The target is the C-terminal part of a transcriptional regulatory protein from Eubacteriales. Its binding site is a mostly helical surface bordered by loops and strands, and the binder is a nanobody.

Target sequence: MNPIINRKQDILYKDLAVDLTAHRVSRAGHELLLTPREFALLAVLVTHCDTALSRSQLLEAAWGYAFIGESRTVDVHINRLRRKLGLQNDIQTVYKVGYRLNSAN

Starting nanobody: QVQLVETGGGLVQPGGSLRLSCAASGFNVGLYTMGWARQVPGKGLEWVSRIAIAGDTLYQDSVKGRFTISRDNAKSTVYLQMNSLKPEDTAVYYCAKAGPFGSFAGALWGQGTQVTVSS

This is the structural model for those sequences.
């Protein structure tokens, strides 16, 4: 058996499979299309479930310092993630703090 | 075991080019901000470039337009393409992995590779 069969490292969140190597997300084998910035934001949230992350933390962790001072762009991308992935009830706005992906509902 | 190994340094004439490689193992390079720093002789360590999870890049002003950071997640490798090299670019270049949240506090560093720009 060839030991290089699977180099994928997936994180499972509910019915979503998040491929951190390919930067892709799928549901039931079907890819859900995300931009690089949307994927990076999801990757940070899903690896820190149940942790409220500030807009500054999300900017720095996902997008680097290139977007310092553009915190409203995080809000736009969170709303896109909620819609594209059906995570309206899972990505919680934590007022005066930022955003949190809840581990289970 | 988490490890970073830099290669591609050497001696080059002013105006020349070099491509540095950073082979990473023990972690997924696509989940972290990666970067390059350099130690100029007789001076402190300084940041050169970084690339975020989303692919966004940042450069020190003195190298902007001449250096390009890139990453190949499938090969677990980070690159620094250095063009139009100047004598002041002479340094030991280090690859770095950020910790959680993109911070380089407590970053993991490689052993470095020497770049010498001289006539």
């Amino acid at each position: 058996m060839n030991p290089i069969i699977n180099r994928k490292q997936d994180i499972l969140y509910k019915d979503l499979a998040v491929d951190l190597t390919a930067h892709r997300v799928s549901r039931a084998g079907h890819e859900l299309l995300l931009t690089p910035r949307e994927f990076a934001l999801l990757a940070v949230l899903v690896t820190h479930c149940d942790t409220a992350l500030s807009r500054s933390q999300l900017l720095e962790a996902a997008w680097g310092y290139a977007f310092i001072g553009e915190s409203r762009t995080v809000d736009v991308h969170i709303n896109r993630l909620r819609r594209k992935l059906g995570l309206q009830n899972d990505i919680q706005t934590v007022y005066k703090v930022g955003y949190r992906l809840n581990s289970a509902n | 075991q988490v490890q970073l190994v830099e290669t591609g340094g050497g001696l080059v004439q002013p105006g020349g080019s070099l491509r540095l490689s950073c082979a990473a193992s023990g972690f997924n390079v696509g989940l972290y901000t990666m970067g390059w720093a350099r130690q100029v002789p007789g001076k402190g360590l300084e940041w050169v470039s970084r690339i975020a999870i989303a692919g966004d890049t940042l450069y020190q002003d003195s190298v902007k337009g001449r250096f390009t950071i890139s990453r190949d997640n499938a090969k677990s490798t980070v690159y620094l393409q250095m063009n139009s090299l100047k004598p002041e670019d002479t340094a030991v270049y280090y690859c770095a992995k950020a910790g959680p949240f993109g911070s380089f506090a407590g970053a993991l560093w490689g052993q470095g590779t020497q770049v010498t720009v001289s006539s």

Numbering runs sequentially along each chain, without an antibody scheme. The nanobody's CDR1 loop lies by target L20, T21 and H23, CDR2 by target R37, A40, A62 and W63, and CDR3 by target H48, L53 and A61. All structures and binding effects described here are computed predictions, not measurements. Each round makes one swap in the incumbent, the best design so far, and the swap is kept only if it improves on that design.

Q: Binder I53, in CDR2, rests against target A40 and A62. What does I53->V do?

A: It gives a far poorer predicted binder, which cannot be placed reliably on the target. Valine keeps the branched shape but is one carbon smaller, so this hydrophobic spot probably needs the full reach of isoleucine.

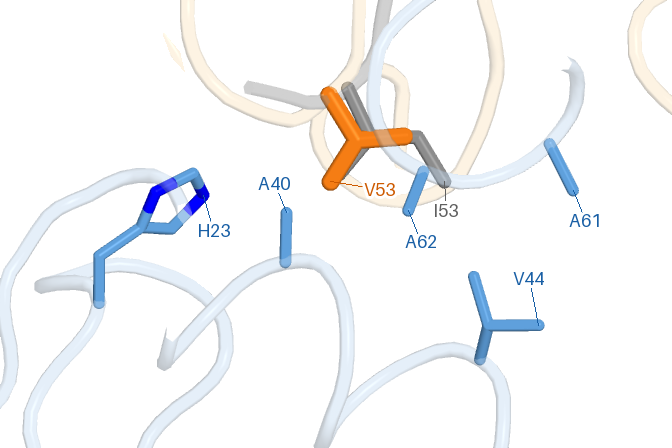
I53->V, with the old side chain in gray, the new one in orange, and target residues including A40, V44 and A62 in blue. Dashes in these pictures mark polar contacts in a single prediction; the description keeps to bonds found in a majority of the models.

Q: In CDR3, binder F101 lies against target H48, L53 and A61. How does F101->R fare?

A: The variant is a poorer predicted binder, and its position is uncertain. Arginine is long, but it likely makes a weak substitute for a flat, uncharged ring on this largely nonpolar patch.

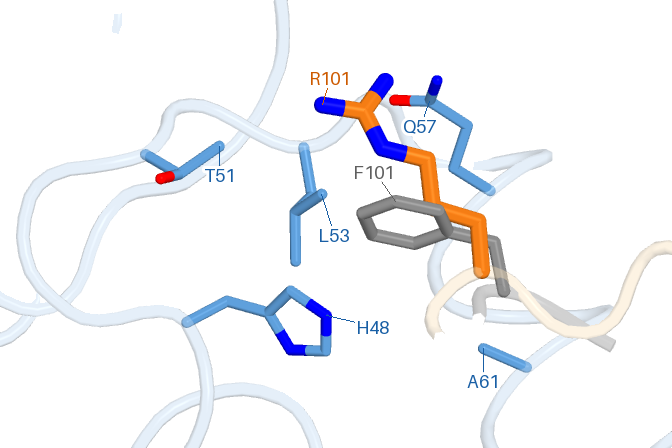
F101->R beside target H48, L53 and A61.

Q: Binder A52, in CDR2, touches target W63. What follows from A52->Y?

A: A much poorer predicted binder results, with no dependable model of the complex. Two aromatic rings can pair well, but there may be too little room for tyrosine where a methyl group sat.

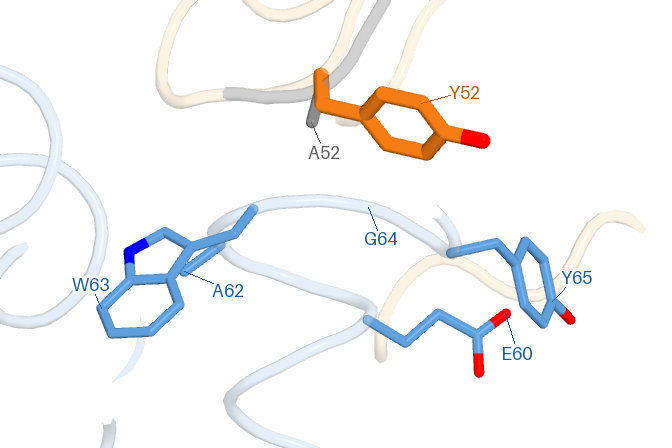
A52->Y near target W63, G64 and Y65.

Q: What if F101->I replaces the binder ring that meets target H48, L53 and A61?

A: This is a far poorer predicted binder than the incumbent, and no clear binding mode emerges. Hydrophobicity alone seems insufficient, since a shorter, branched side chain may not span the surface that the ring covers.

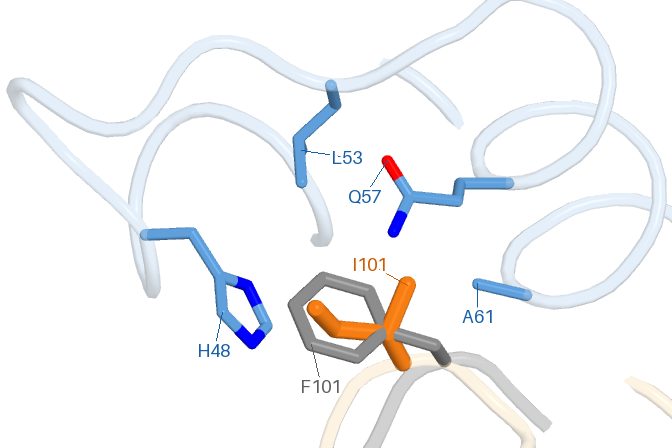
F101->I with target H48, L53, Q57 and A61.

Q: Binder D56, in CDR2, forms a salt bridge with target R37 and leans on W63. How does D56->Y compare?

A: It makes a far poorer predicted binder whose placement is unresolved. Neutral tyrosine cannot keep the salt bridge, which is the likely cost, though its bulk may also matter.

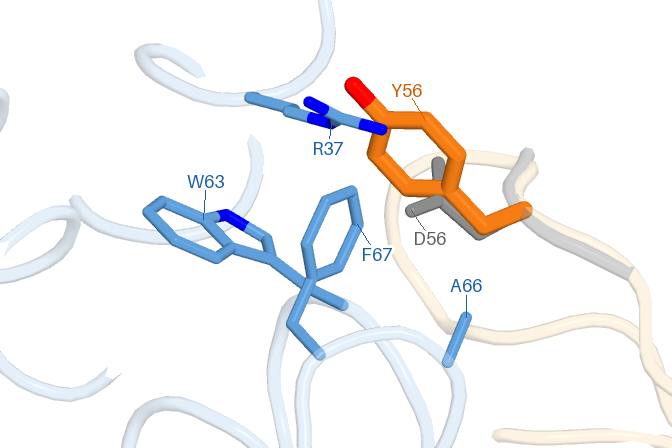
D56->Y laid onto the earlier design's pose, near target R37 and W63.

Q: F101->Y adds a hydroxyl to the binder ring lying against target H48, L53 and A61. What is the effect?

A: The design is a poorer predicted binder, though the loss is smaller than with isoleucine. Its contacts cannot be assigned with confidence. The ring plausibly preserves some fit, while the hydroxyl crowds the patch or is costly to bury.

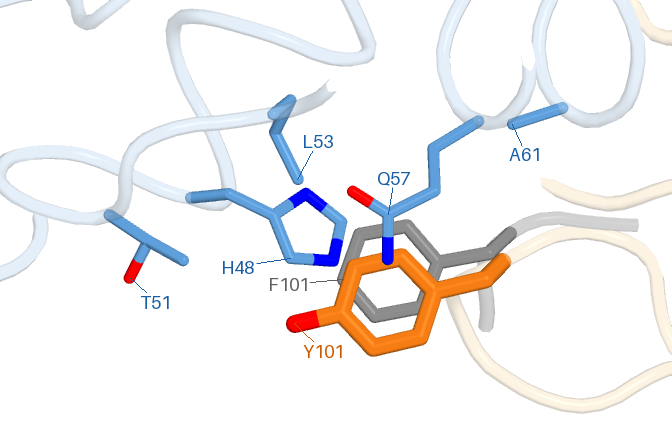
F101->Y among target H48, T51, L53 and A61.

Q: Binder L58, in CDR2, has no consistent contact with the target. What comes of L58->Q?

A: The variant is a better predicted binder and becomes the incumbent. Q58 just grazes target Y65. A polar amide may suit this edge of the interface better than leucine, although so light a contact explains little.

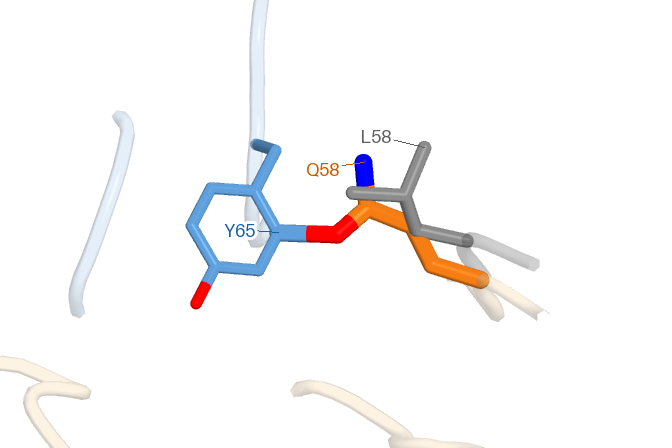
L58->Q next to target Y65.

Q: In CDR1, binder N28 touches target Q9 and L20 and hydrogen-bonds to T21. Where does N28->S leave the design?

A: It is about as good a predicted binder as the incumbent, so the swap is not kept. Serine still meets target L20 and hydrogen-bonds to Q9 instead of T21, apparently an even trade.

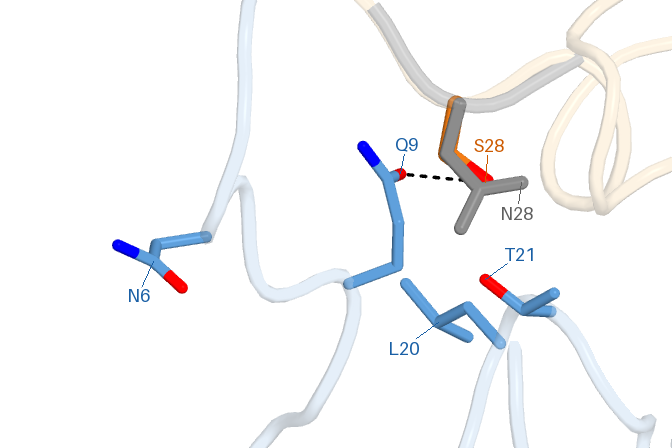
N28->S with target Q9, L20 and T21.

Q: Binder G102, in CDR3, only brushes target E60 and A61. What happens with G102->K?

A: The result is a far poorer predicted binder with no settled position. Lysine might in principle pair with target E60, but the loop probably depends on glycine's small size or its unusual backbone freedom.

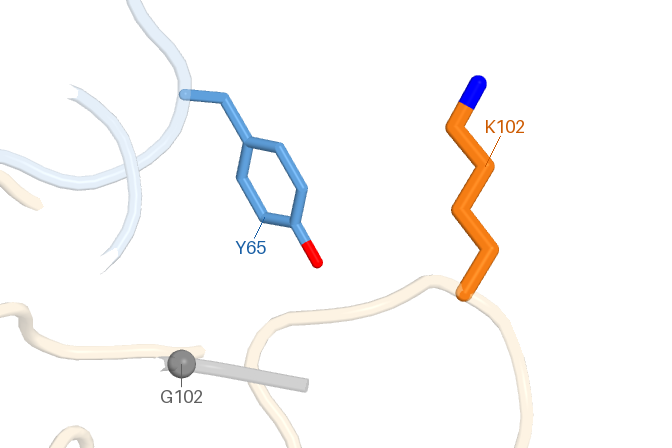
G102->K laid onto the earlier design's pose, with target Y65.

Q: Binder A105, also in CDR3, makes no lasting target contact. How does A105->S fare?

A: It is neither a better nor a poorer predicted binder, and A105 stays. Serine does not engage the target either, so the added hydroxyl presumably has little to act on.

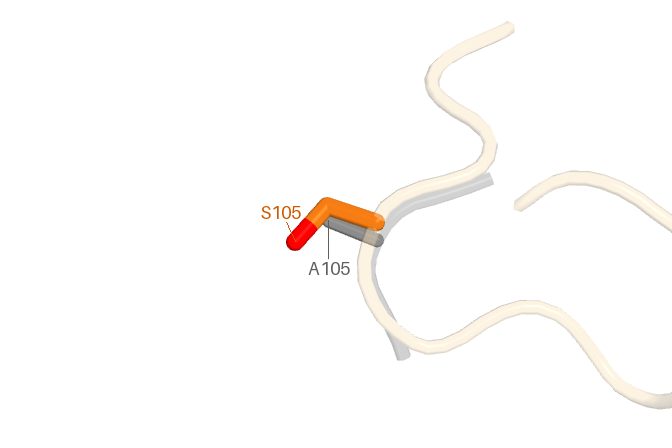
A105->S, with no target residue close enough to be drawn.

Q: This round tries N28->T at the binder asparagine that touches target Q9 and L20 and hydrogen-bonds to T21. What is the outcome?

A: Threonine gives a better predicted binder, and T28 joins Q58 in the incumbent. It lies against target Q9 and L20 without the bond to T21. Since serine brought no gain, threonine's extra methyl group may improve the fit or steady the loop.

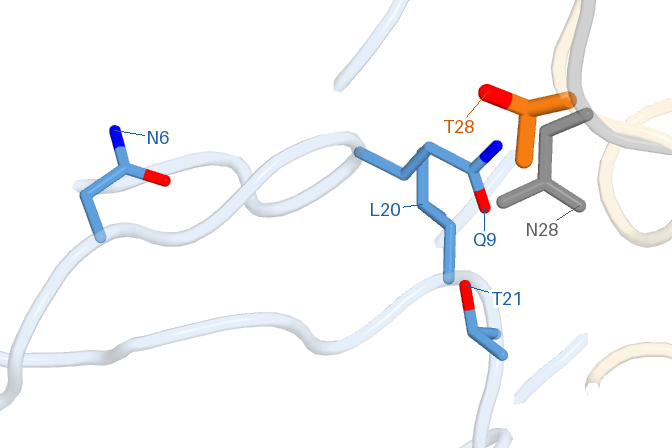
N28->T beside target Q9, L20 and T21.

Q: Binder F101 still sits against target H48, L53 and A61. What does F101->H do?

A: It produces a much poorer predicted binder. H101 makes a backbone-to-backbone hydrogen bond with target A61, and binder T28 gains a hydrogen bond to target Q9, but the ring's former contacts are gone. A smaller, more polar ring likely covers this patch badly.

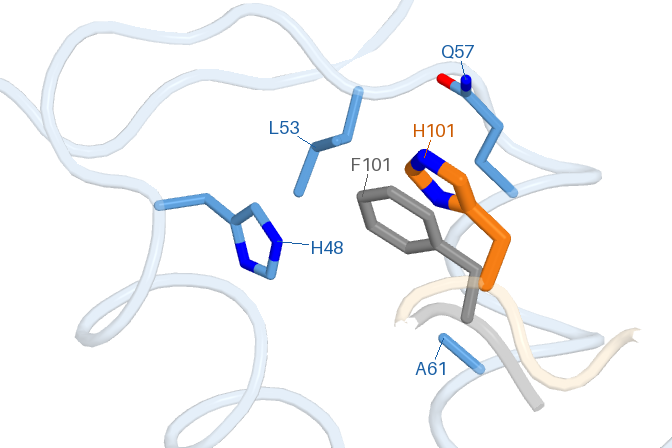
F101->H with target H48, L53, Q57 and A61.

Q: Its CDR3 neighbour, binder P100, has no regular contact with the target. How does P100->D compare?

A: This is a better predicted binder, so D100 is carried forward. The aspartate makes glancing contact with target H48. A weak polar attraction could help, as could freeing the loop from proline's constraint, but the contacts do not settle the cause.

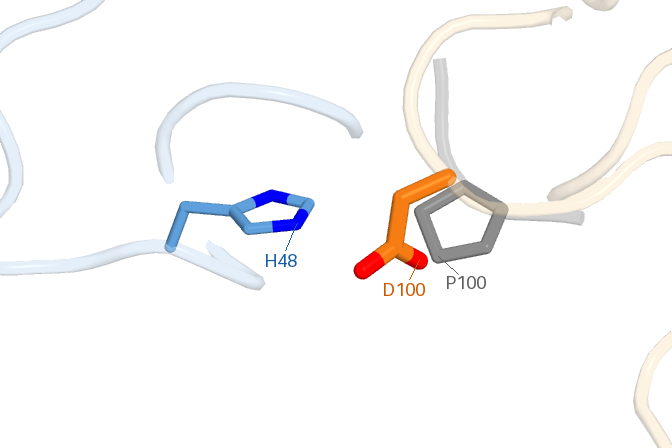
P100->D near target H48.

Q: Binder L31, in CDR1, nestles against target L20, A43 and T47. What follows from L31->I?

A: A better predicted binder emerges and takes over as the incumbent. I31 keeps only the contact with target L20, and binder framework residue N73 loses a hydrogen bond to target H23. These losses do not explain the gain; perhaps branching nearer the backbone favors a useful loop shape.

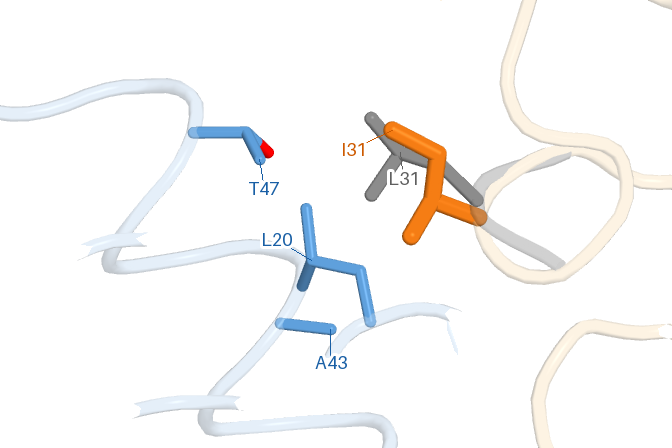
L31->I with target L20, A43 and T47.

Q: Binder D56 pairs with target R37 and touches W63. What happens with D56->R?

A: The variant is a far poorer predicted binder. R56 instead hydrogen-bonds to the backbone of target G64 and lies against Y65, while binder T28 picks up contact with target Q9. These seem not to repay the lost salt bridge and a positive charge near target R37. Together with the tyrosine result, this suggests a need for the acid.

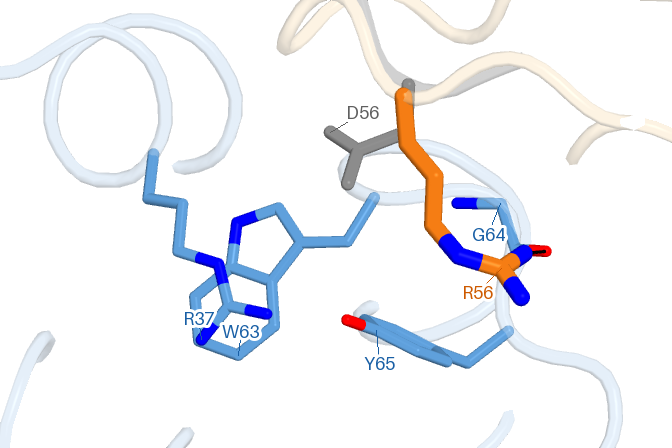
D56->R among target R37, W63, G64 and Y65.

Q: A52->E changes the binder alanine that rests on target W63. How does the design fare?

A: It becomes a much poorer predicted binder. E52 meets target G64 instead, and binder I53 loses target A62. Binder A54 gains target P36 but gives up both W63 and its backbone bond with A62. As with tyrosine, a larger side chain probably pushes CDR2 out of its close fit.

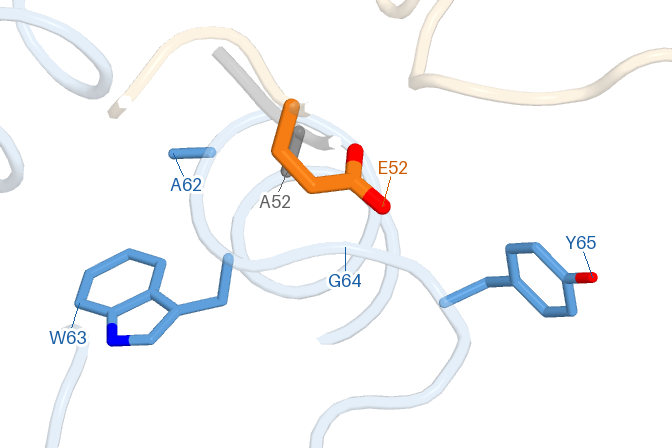
A52->E beside target A62, W63 and G64.

Q: Binder A54, in CDR2, touches target R37 and W63, and its backbone hydrogen-bonds to that of target A62. What does A54->D bring?

A: The swap yields a far poorer predicted binder, with no trustworthy placement. Despite the nearby positive charge of target R37, this spot is likely too tight or too sheltered from water for a carboxylate.

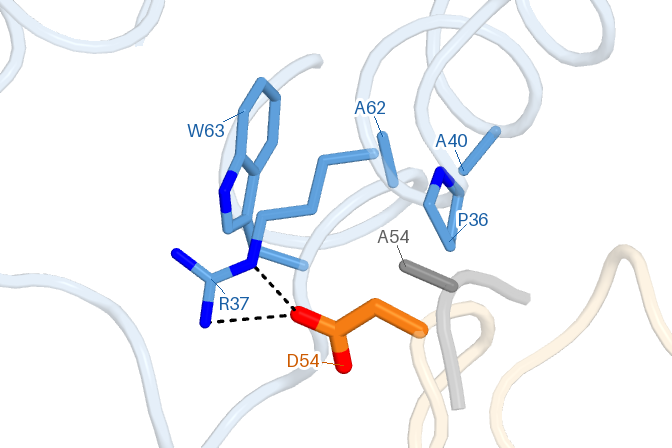
A54->D with target R37, A40, A62 and W63.

Q: Binder G30, in CDR1, hydrogen-bonds through its backbone to target H23. What is the effect of G30->W?

A: Tryptophan makes this a far poorer predicted binder. W30 contacts target Q9, L20 and T21 and hydrogen-bonds to the L20 backbone, but the bond to H23 disappears. Binder T28 also loses target L20, and binder N73 loses its hydrogen bond to the backbone of target T21. The large ring appears to make its contacts by displacing its neighbours.

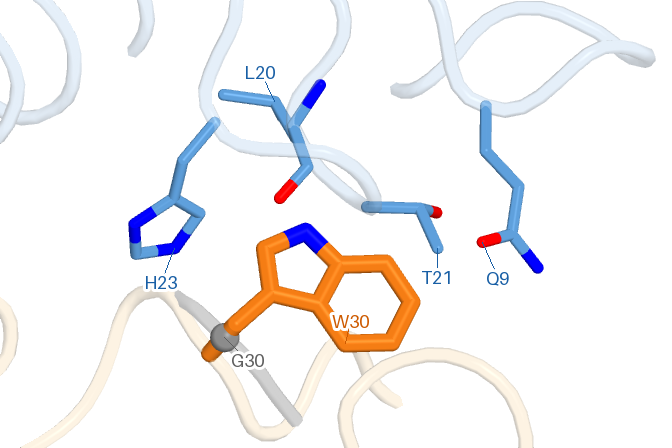
G30->W among target Q9, L20, T21 and H23.

The best design overall is the incumbent from the L31->I round. It carries N28->T, L31->I, L58->Q and P100->D, and is a far better predicted binder than the start, with a confidently modelled interface.

Final nanobody: QVQLVETGGGLVQPGGSLRLSCAASGFTVGIYTMGWARQVPGKGLEWVSRIAIAGDTQYQDSVKGRFTISRDNAKSTVYLQMNSLKPEDTAVYYCAKAGDFGSFAGALWGQGTQVTVSS

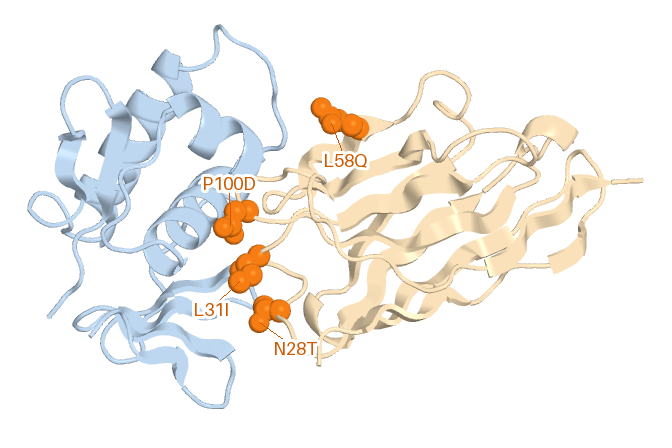
The whole final complex, with the target in pale blue, the binder in pale orange and the side chains that differ from the start as orange spheres.

Against this target, the predictions favor a closely fitted CDR2. That means small alanines at binder positions 52 and 54 against target W63, isoleucine at 53 reaching target A40 and A62, and aspartate at 56 pairing with target R37. Glutamine is preferred to leucine at binder position 58, where in the final model it hydrogen-bonds to the backbone of target G64.

In CDR3, they favor phenylalanine at 101 over target H48, L53 and A61, flanked by aspartate at 100 and glycine at 102. In CDR1, they favor the beta-branched T28 and I31 against target L20, with G30 offering its backbone to target H23 and framework N73 meeting target T21.

The predictions argue against bulky or charged side chains in place of the small binder residues at 30, 52, 54 and 102, and against shortening I53, removing the acid at 56 or replacing F101. They also warn against judging a swap by its new contacts alone, because those can come at the expense of the surrounding fit.